The starting design is an 86-residue minibinder that lays a helix and a pair of short strands against a PqqD family protein from an unclassified Rothia. All the structures and binding outcomes here come from computation, not experiment.

Target: MLYSRHRASAFTLRSDVESTENFETDCLYIANLETSVISIIDGVGIAIWNLLEEPIEDIDLIAAVAQIFGETSEVVAEGTLTFLEHLQESGFVEIQ

Starting binder: SLKEEILEIRRKIYEIILKIIAEVQLEEGIPPPTESFDKYFRIGNYELSEEFKKKFFEKLKKSPEFKEFKKLKEELKELEEELKNQ

In silico complex, binder last:
């Protein structure tokens, strides 16, 4: 499945608001511009959002998450796909 | 198109809103809400309390973006009325 960010979205990374925070405590504020839903993402979800800047296959996304966090794809696959499903249900990602 | 112009203005408005929300949360020391599937995967929907809304509007009114925010809201209203009249 090829995943991408919802076209009508806006986001702000907390570290862009205050430059002194380290990456590990960062969080991401996202908004769906059609529904006005606002969500907050942290941890691995920030990496997933960054990987979705361009359309990406679910297999490749899982492998990238595994590599970034020093795990096997088997360890992160279920959690990654569940997170993508939540983002899709909330209107923040699309399947192409 | 008129719908695309409306969307772009909404994007600019929400970029300001998200910045102000982040600033208020930083000042309050309130951690982001989390719903966890495991230790790696967390997401939380944002809900505004009445106390938070007051702090948000106080912060917004003092921000350098406030003049732009008001202008964008006026432009959005005009475009939405124009769309209704098509």

The binder's first helix crosses the target's sheet, with Y14 and L18 resting on target A31 and its neighbors. The binder's second strand pairs with target I38 and I40, while binder F41 reaches in among the target's helices.

## Step 1: L7->F and K19->R

At a first look, L7->F with K19->R seems to hurt predicted binding. Binder F7 meets target A8 and L33 as leucine did, and R19 still lies against target V17. Binder R10 even gains a hydrogen bond to target S36, so the contacts don't explain the decline. Both swaps are dropped.

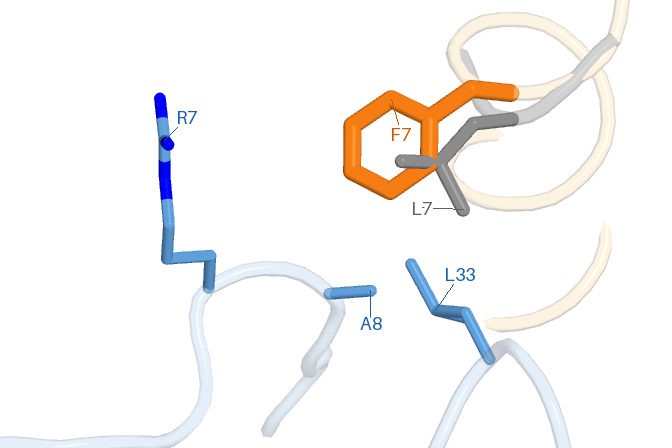
L7->F beside target R7, A8 and L33, with the old side chain gray, the new one orange and target residues blue. Dashes in these pictures mark polar contacts in a single prediction; a bond that most other predictions lack is treated as absent in the text.

## Step 2: F41->W and G44->K

With F41->W and G44->K, predicted binding holds steady. Binder W41 occupies the same largely hydrophobic pocket, including target V44, I48 and F83. K44 keeps its hydrogen bonding to target I40, which needs only backbone atoms. The extra bulk brings no apparent benefit, and neither swap is kept.

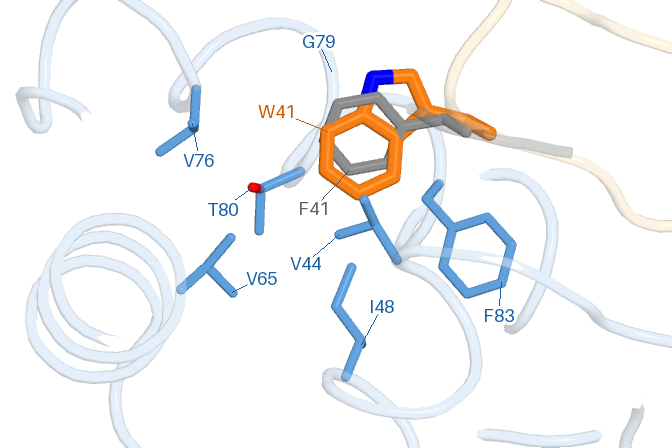
F41->W among target V44, I48, V65, V76, G79, T80 and F83.

## Step 3: L7->M and L18->P

According to the model, L7->M with L18->P sharply decreases binding, leaving no reliable pose. Binder L7 had touched target A8 and L33, and L18 had covered a patch including target F11, Y29 and I38. Proline disrupts helices, making it the likelier cause, though the pair isn't separated. Both are discarded.

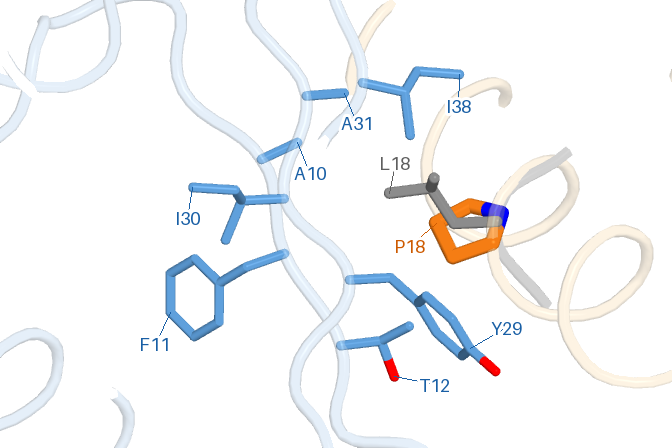
L18->P near target A10, F11, T12, Y29, I30, A31 and I38.

## Step 4: Y14->Q

The binder takes one swap, Y14->Q, and the predicted outcome is a steep decline, with no trustworthy placement. Tyrosine had rested on target A31 and L33 while hydrogen-bonding to target S36. Glutamine can form hydrogen bonds too, but probably cannot replace the ring's broad surface. Y14 stays.

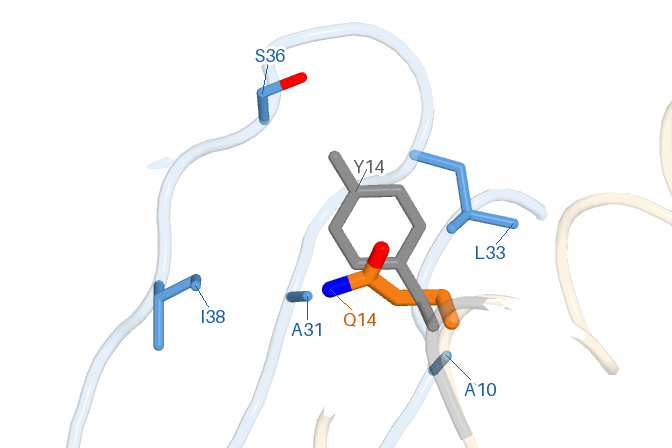
Y14->Q with target A10, A31, L33, S36 and I38.

## Step 5: A22->I and I43->M

After A22->I and I43->M, modelled binding improves. Binder I22 keeps alanine's contacts with target V17 and Y29 and extends to target T12 and R14. M43 gives up isoleucine's packing on target S39, I41 and F83, only grazing target H86 and S90. Filling space at position 22 looks the likelier benefit, but the swaps come together, and both enter the best design so far.

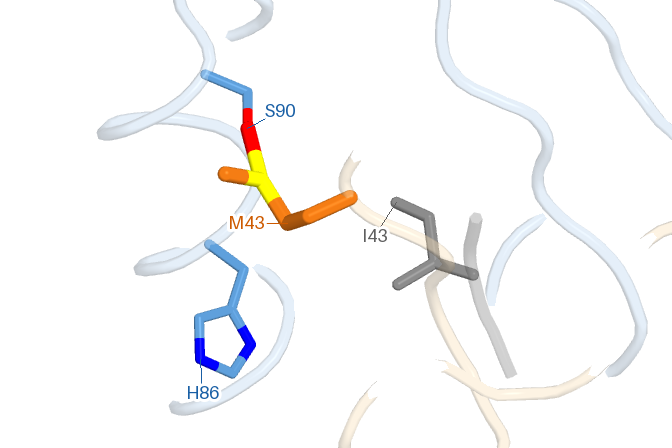
I43->M near target H86 and S90, with the old binder laid onto the new pose.

## Step 6: R10->F and P33->A

Upon R10->F and P33->A, the complex is predicted to form far less readily. Binder R10 had lain against target L33 and hydrogen-bonded to its backbone, a bond phenylalanine's side chain cannot make. F10 hardly reaches that residue, and binder R11 loses it too. In the binder's loop, A33 loosens proline's contact with target I40. Either swap could be responsible, and neither is kept.

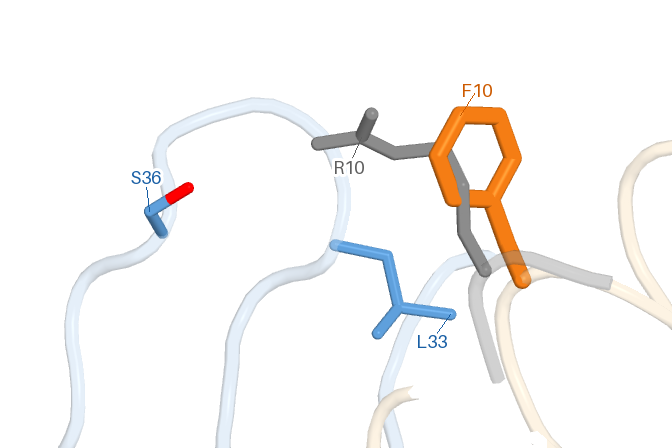
R10->F beside target L33 and S36.

## Step 7: I22->L

On a quick pass, I22->L seems to hurt modelled binding. Binder L22 retains target R14, V17 and Y29 but loses T12, and binder P32 slips off target C27. The two side chains are the same size, so isoleucine's branch near the backbone probably fits better here. I22 stays.

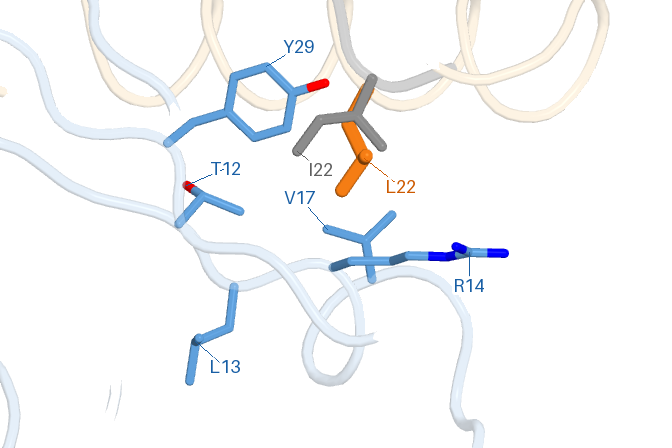
I22->L among target T12, L13, R14, V17 and Y29.

## Step 8: L18->F

With L18->F, computed binding is about the same. Binder F18 adds target I30 and A31 to leucine's partners, target F11, T12, Y29 and I38. However, binder I22 loses target T12, and binder R11 loses its hydrogen bond to the backbone of target R7. The gains and losses may cancel, and leucine remains.

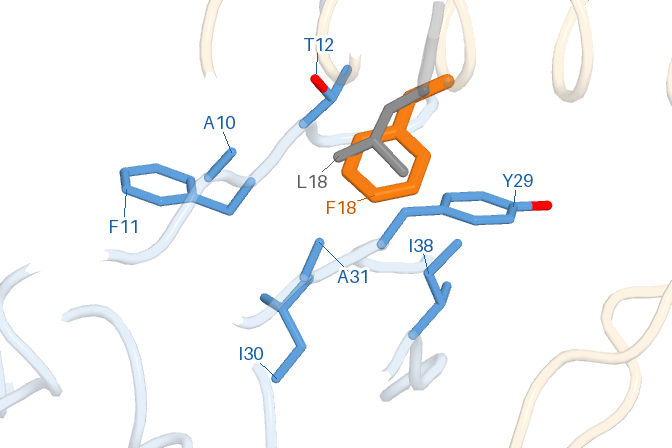
L18->F against target A10, F11, T12, Y29, I30, A31 and I38.

## Step 9: R10->L and Y40->W

The model has R10->L with Y40->W greatly decreasing binding, and finds no dependable pose. Leucine cannot make binder R10's hydrogen bond to target L33, and tryptophan adds bulk where binder Y40 met target V44. This is another large drop involving a hydrophobic residue at position 10, again with a second swap clouding the cause. Both are dropped.

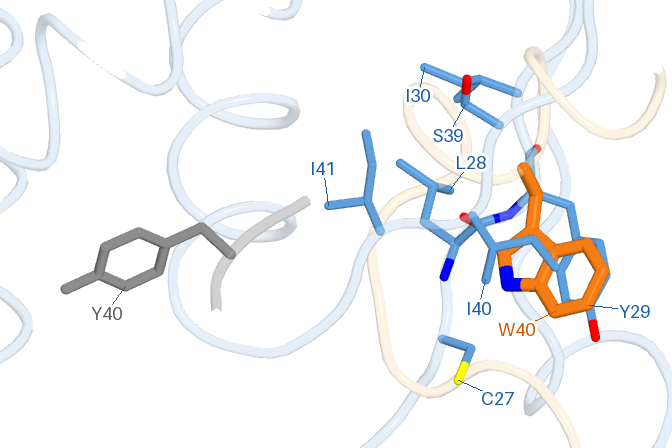
Y40->W, with the variant laid onto the earlier design's pose, showing target C27, L28, Y29, I30, S39, I40 and I41.

## Step 10: E23->W and P32->Q

Next come E23->W and P32->Q, and the predicted result is a decline. Binder W23 touches only target V17, as glutamate did. Q32 loses proline's contact with target C27 and just brushes target D42. Proline may help hold this loop in shape, though its role isn't isolated. Neither swap carries forward.

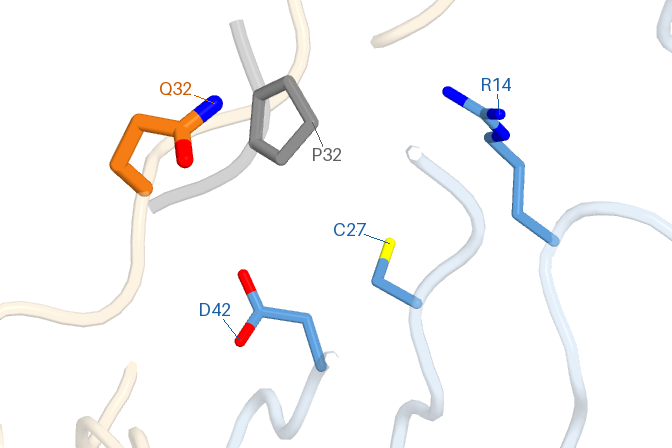
P32->Q near target R14, C27 and D42.

## Step 11: P33->E

After P33->E, predicted binding improves. Binder E33 makes only slight contact with target I40, where proline had packed, but neighboring binder T34 gains a hydrogen bond to target D42. The benefit may be indirect, with the loop settling differently. Simply removing proline may not be enough, given alanine's showing in step 6. E33 joins the best design so far.

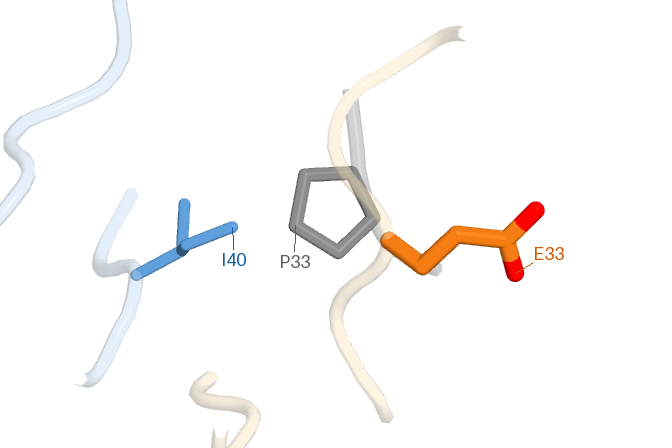
P33->E beside target I40.

## Step 12: K19->D

Upon K19->D, the modelled complex forms much less readily. Lysine's long chain had rested on target V17, whereas binder D19 scarcely reaches target V17 or T12. Aspartate is short, is poorly suited to helices and brings negative charge near target D16, any of which could matter. A new hydrogen bond from binder Q25 to target R14 doesn't compensate, and the swap is dropped.

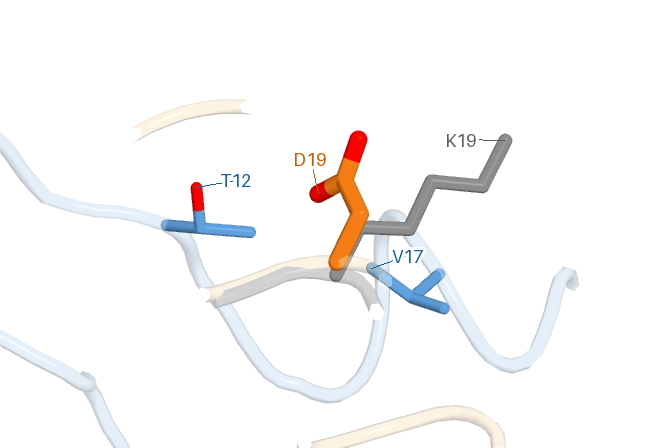
K19->D near target T12 and V17.

## Step 13: K19->W and F37->I

At first glance, K19->W with F37->I seems to help predicted binding. Binder W19 spreads over target D16 as well as V17, and binder L26 gains target R14 and V17. I37 keeps target F83 and H86 but gives up T82. Tryptophan's broad face plausibly suits this spot, though the credit can't be divided. Both swaps enter the best design so far.

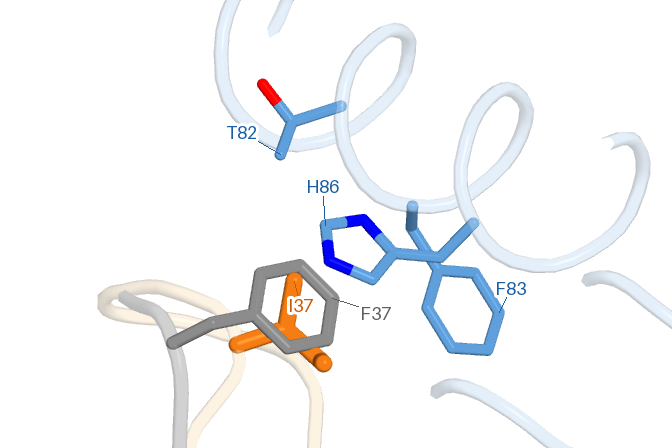
F37->I against target T82, F83 and H86.

## Step 14: L18->F and R42->K

With L18->F and R42->K, predicted binding weakens drastically, and no convincing pose remains. Binder L18 had sat on the target's sheet, and R42 had formed a salt bridge with target D42. Since F18 alone was neutral in an earlier design, suspicion falls on K42, which keeps the charge but lacks arginine's reach and forked tip. Both are set aside.

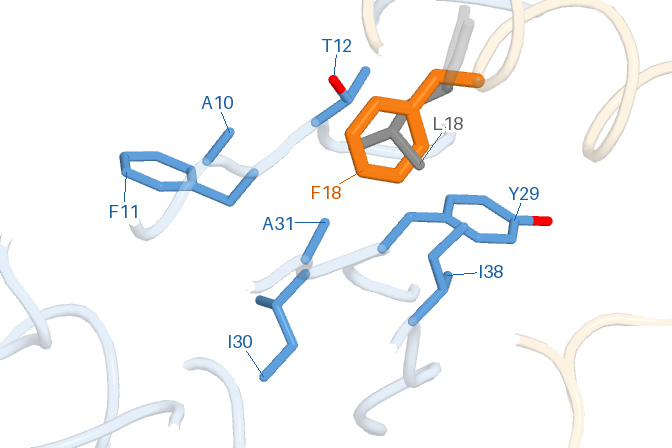
L18->F with target A10, F11, T12, Y29, I30, A31 and I38.

## Step 15: R42->W

According to the model, R42->W greatly decreases binding. The salt bridge with target D42 disappears, and binder W42 only skims target V44 and F83. Binder T34 also loses its hydrogen bond to target D42. Together with step 14, this suggests that the site wants arginine specifically, and R42 stays.

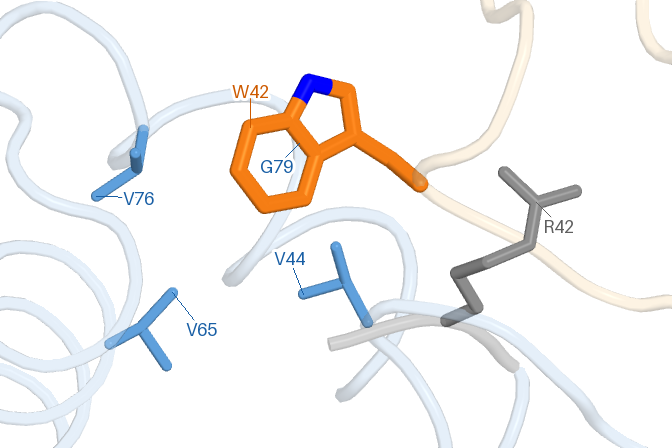
R42->W near target V44, V65, V76 and G79, with the old binder laid onto the new pose.

## Step 16: R10->K and Y46->F

The binder receives R10->K and Y46->F, and the computed outcome is an improvement. R10 had by now drifted to the edge of target L33, and K10 settles against it while keeping the positive charge. Binder F46 preserves the backbone pairing with target I38 and the packing on target I38 and I40, so tyrosine's hydroxyl looks dispensable. Either swap may contribute, and both join the best design so far.

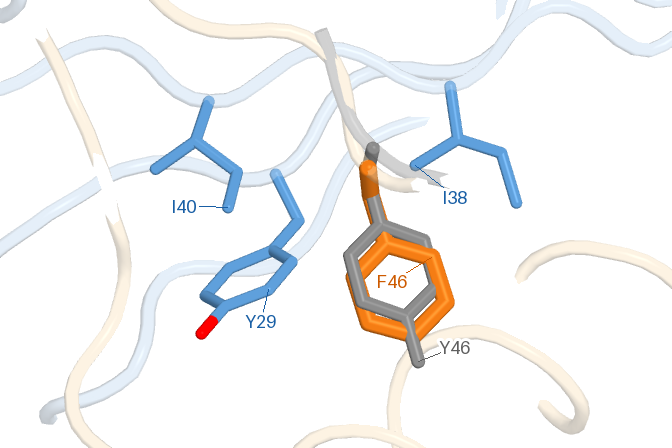
Y46->F beside target Y29, I38 and I40.

## Step 17: E23->W and I37->V

After E23->W and I37->V, predicted binding remains comparable. Binder W23, like glutamate, hardly meets target V17. The smaller V37 still reaches target F83 and H86, although binder M43 loses target I41 and H86. With no net gain, neither swap is kept.

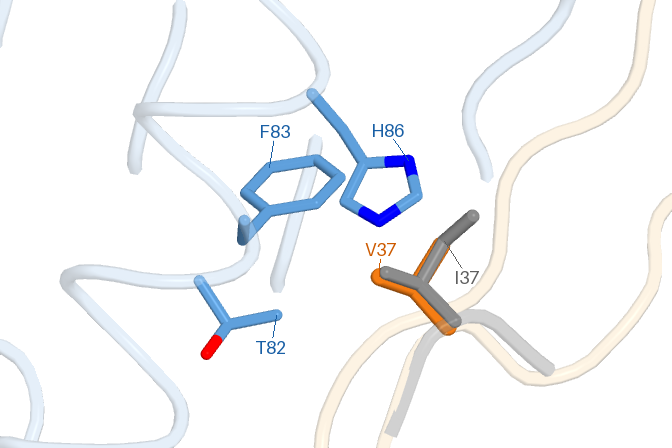
I37->V against target T82, F83 and H86.

## What this target wants

The best design overall comes from step 16 and is predicted to bind far better than the start, with a confidently modelled interface. It carries R10->K, K19->W, A22->I, P33->E, F37->I, I43->M and Y46->F.

Final binder: SLKEEILEIKRKIYEIILWIIIEVQLEEGIPPETESIDKYFRMGNFELSEEFKKKFFEKLKKSPEFKEFKKLKEELKELEEELKNQ

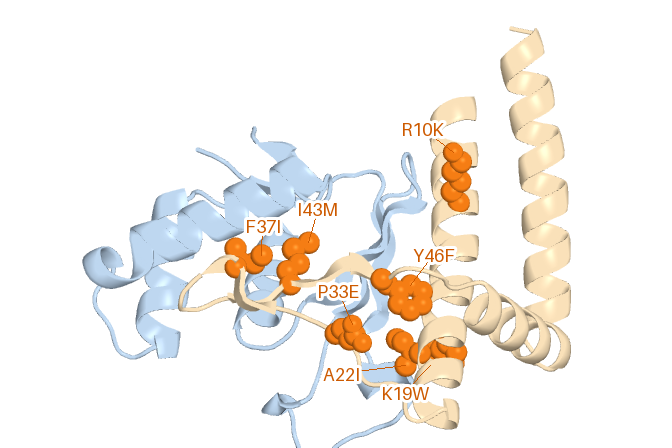
The final complex, with the target pale blue, the binder pale orange and side chains that differ from the start as orange spheres.

Along the binder's helix, the predictions favor tyrosine at 14 to cover target A31 and L33 and bond to target S36, leucine or phenylalanine at 18, and isoleucine over leucine at 22. They also lean toward a long, positive side chain at 10 and tryptophan at 19, though both arrived in paired swaps.

In the binder's loop and strands, they favor glutamate at 33 and arginine at 42, opposite target D42. The interface also rests on an aromatic ring at 41 and backbone pairing from 44 and 46. Hydrophobic side chains at 37, 43 and 46 complete it, with M43 finally nestled among target I41, F83, H86, L87 and F92.

The clearest things to avoid, by these predictions, are glutamine at binder position 14, aspartate at 19 and tryptophan at 42. Paired swaps also cast doubt on proline at 18, hydrophobic residues at 10, lysine at 42 and replacing P32.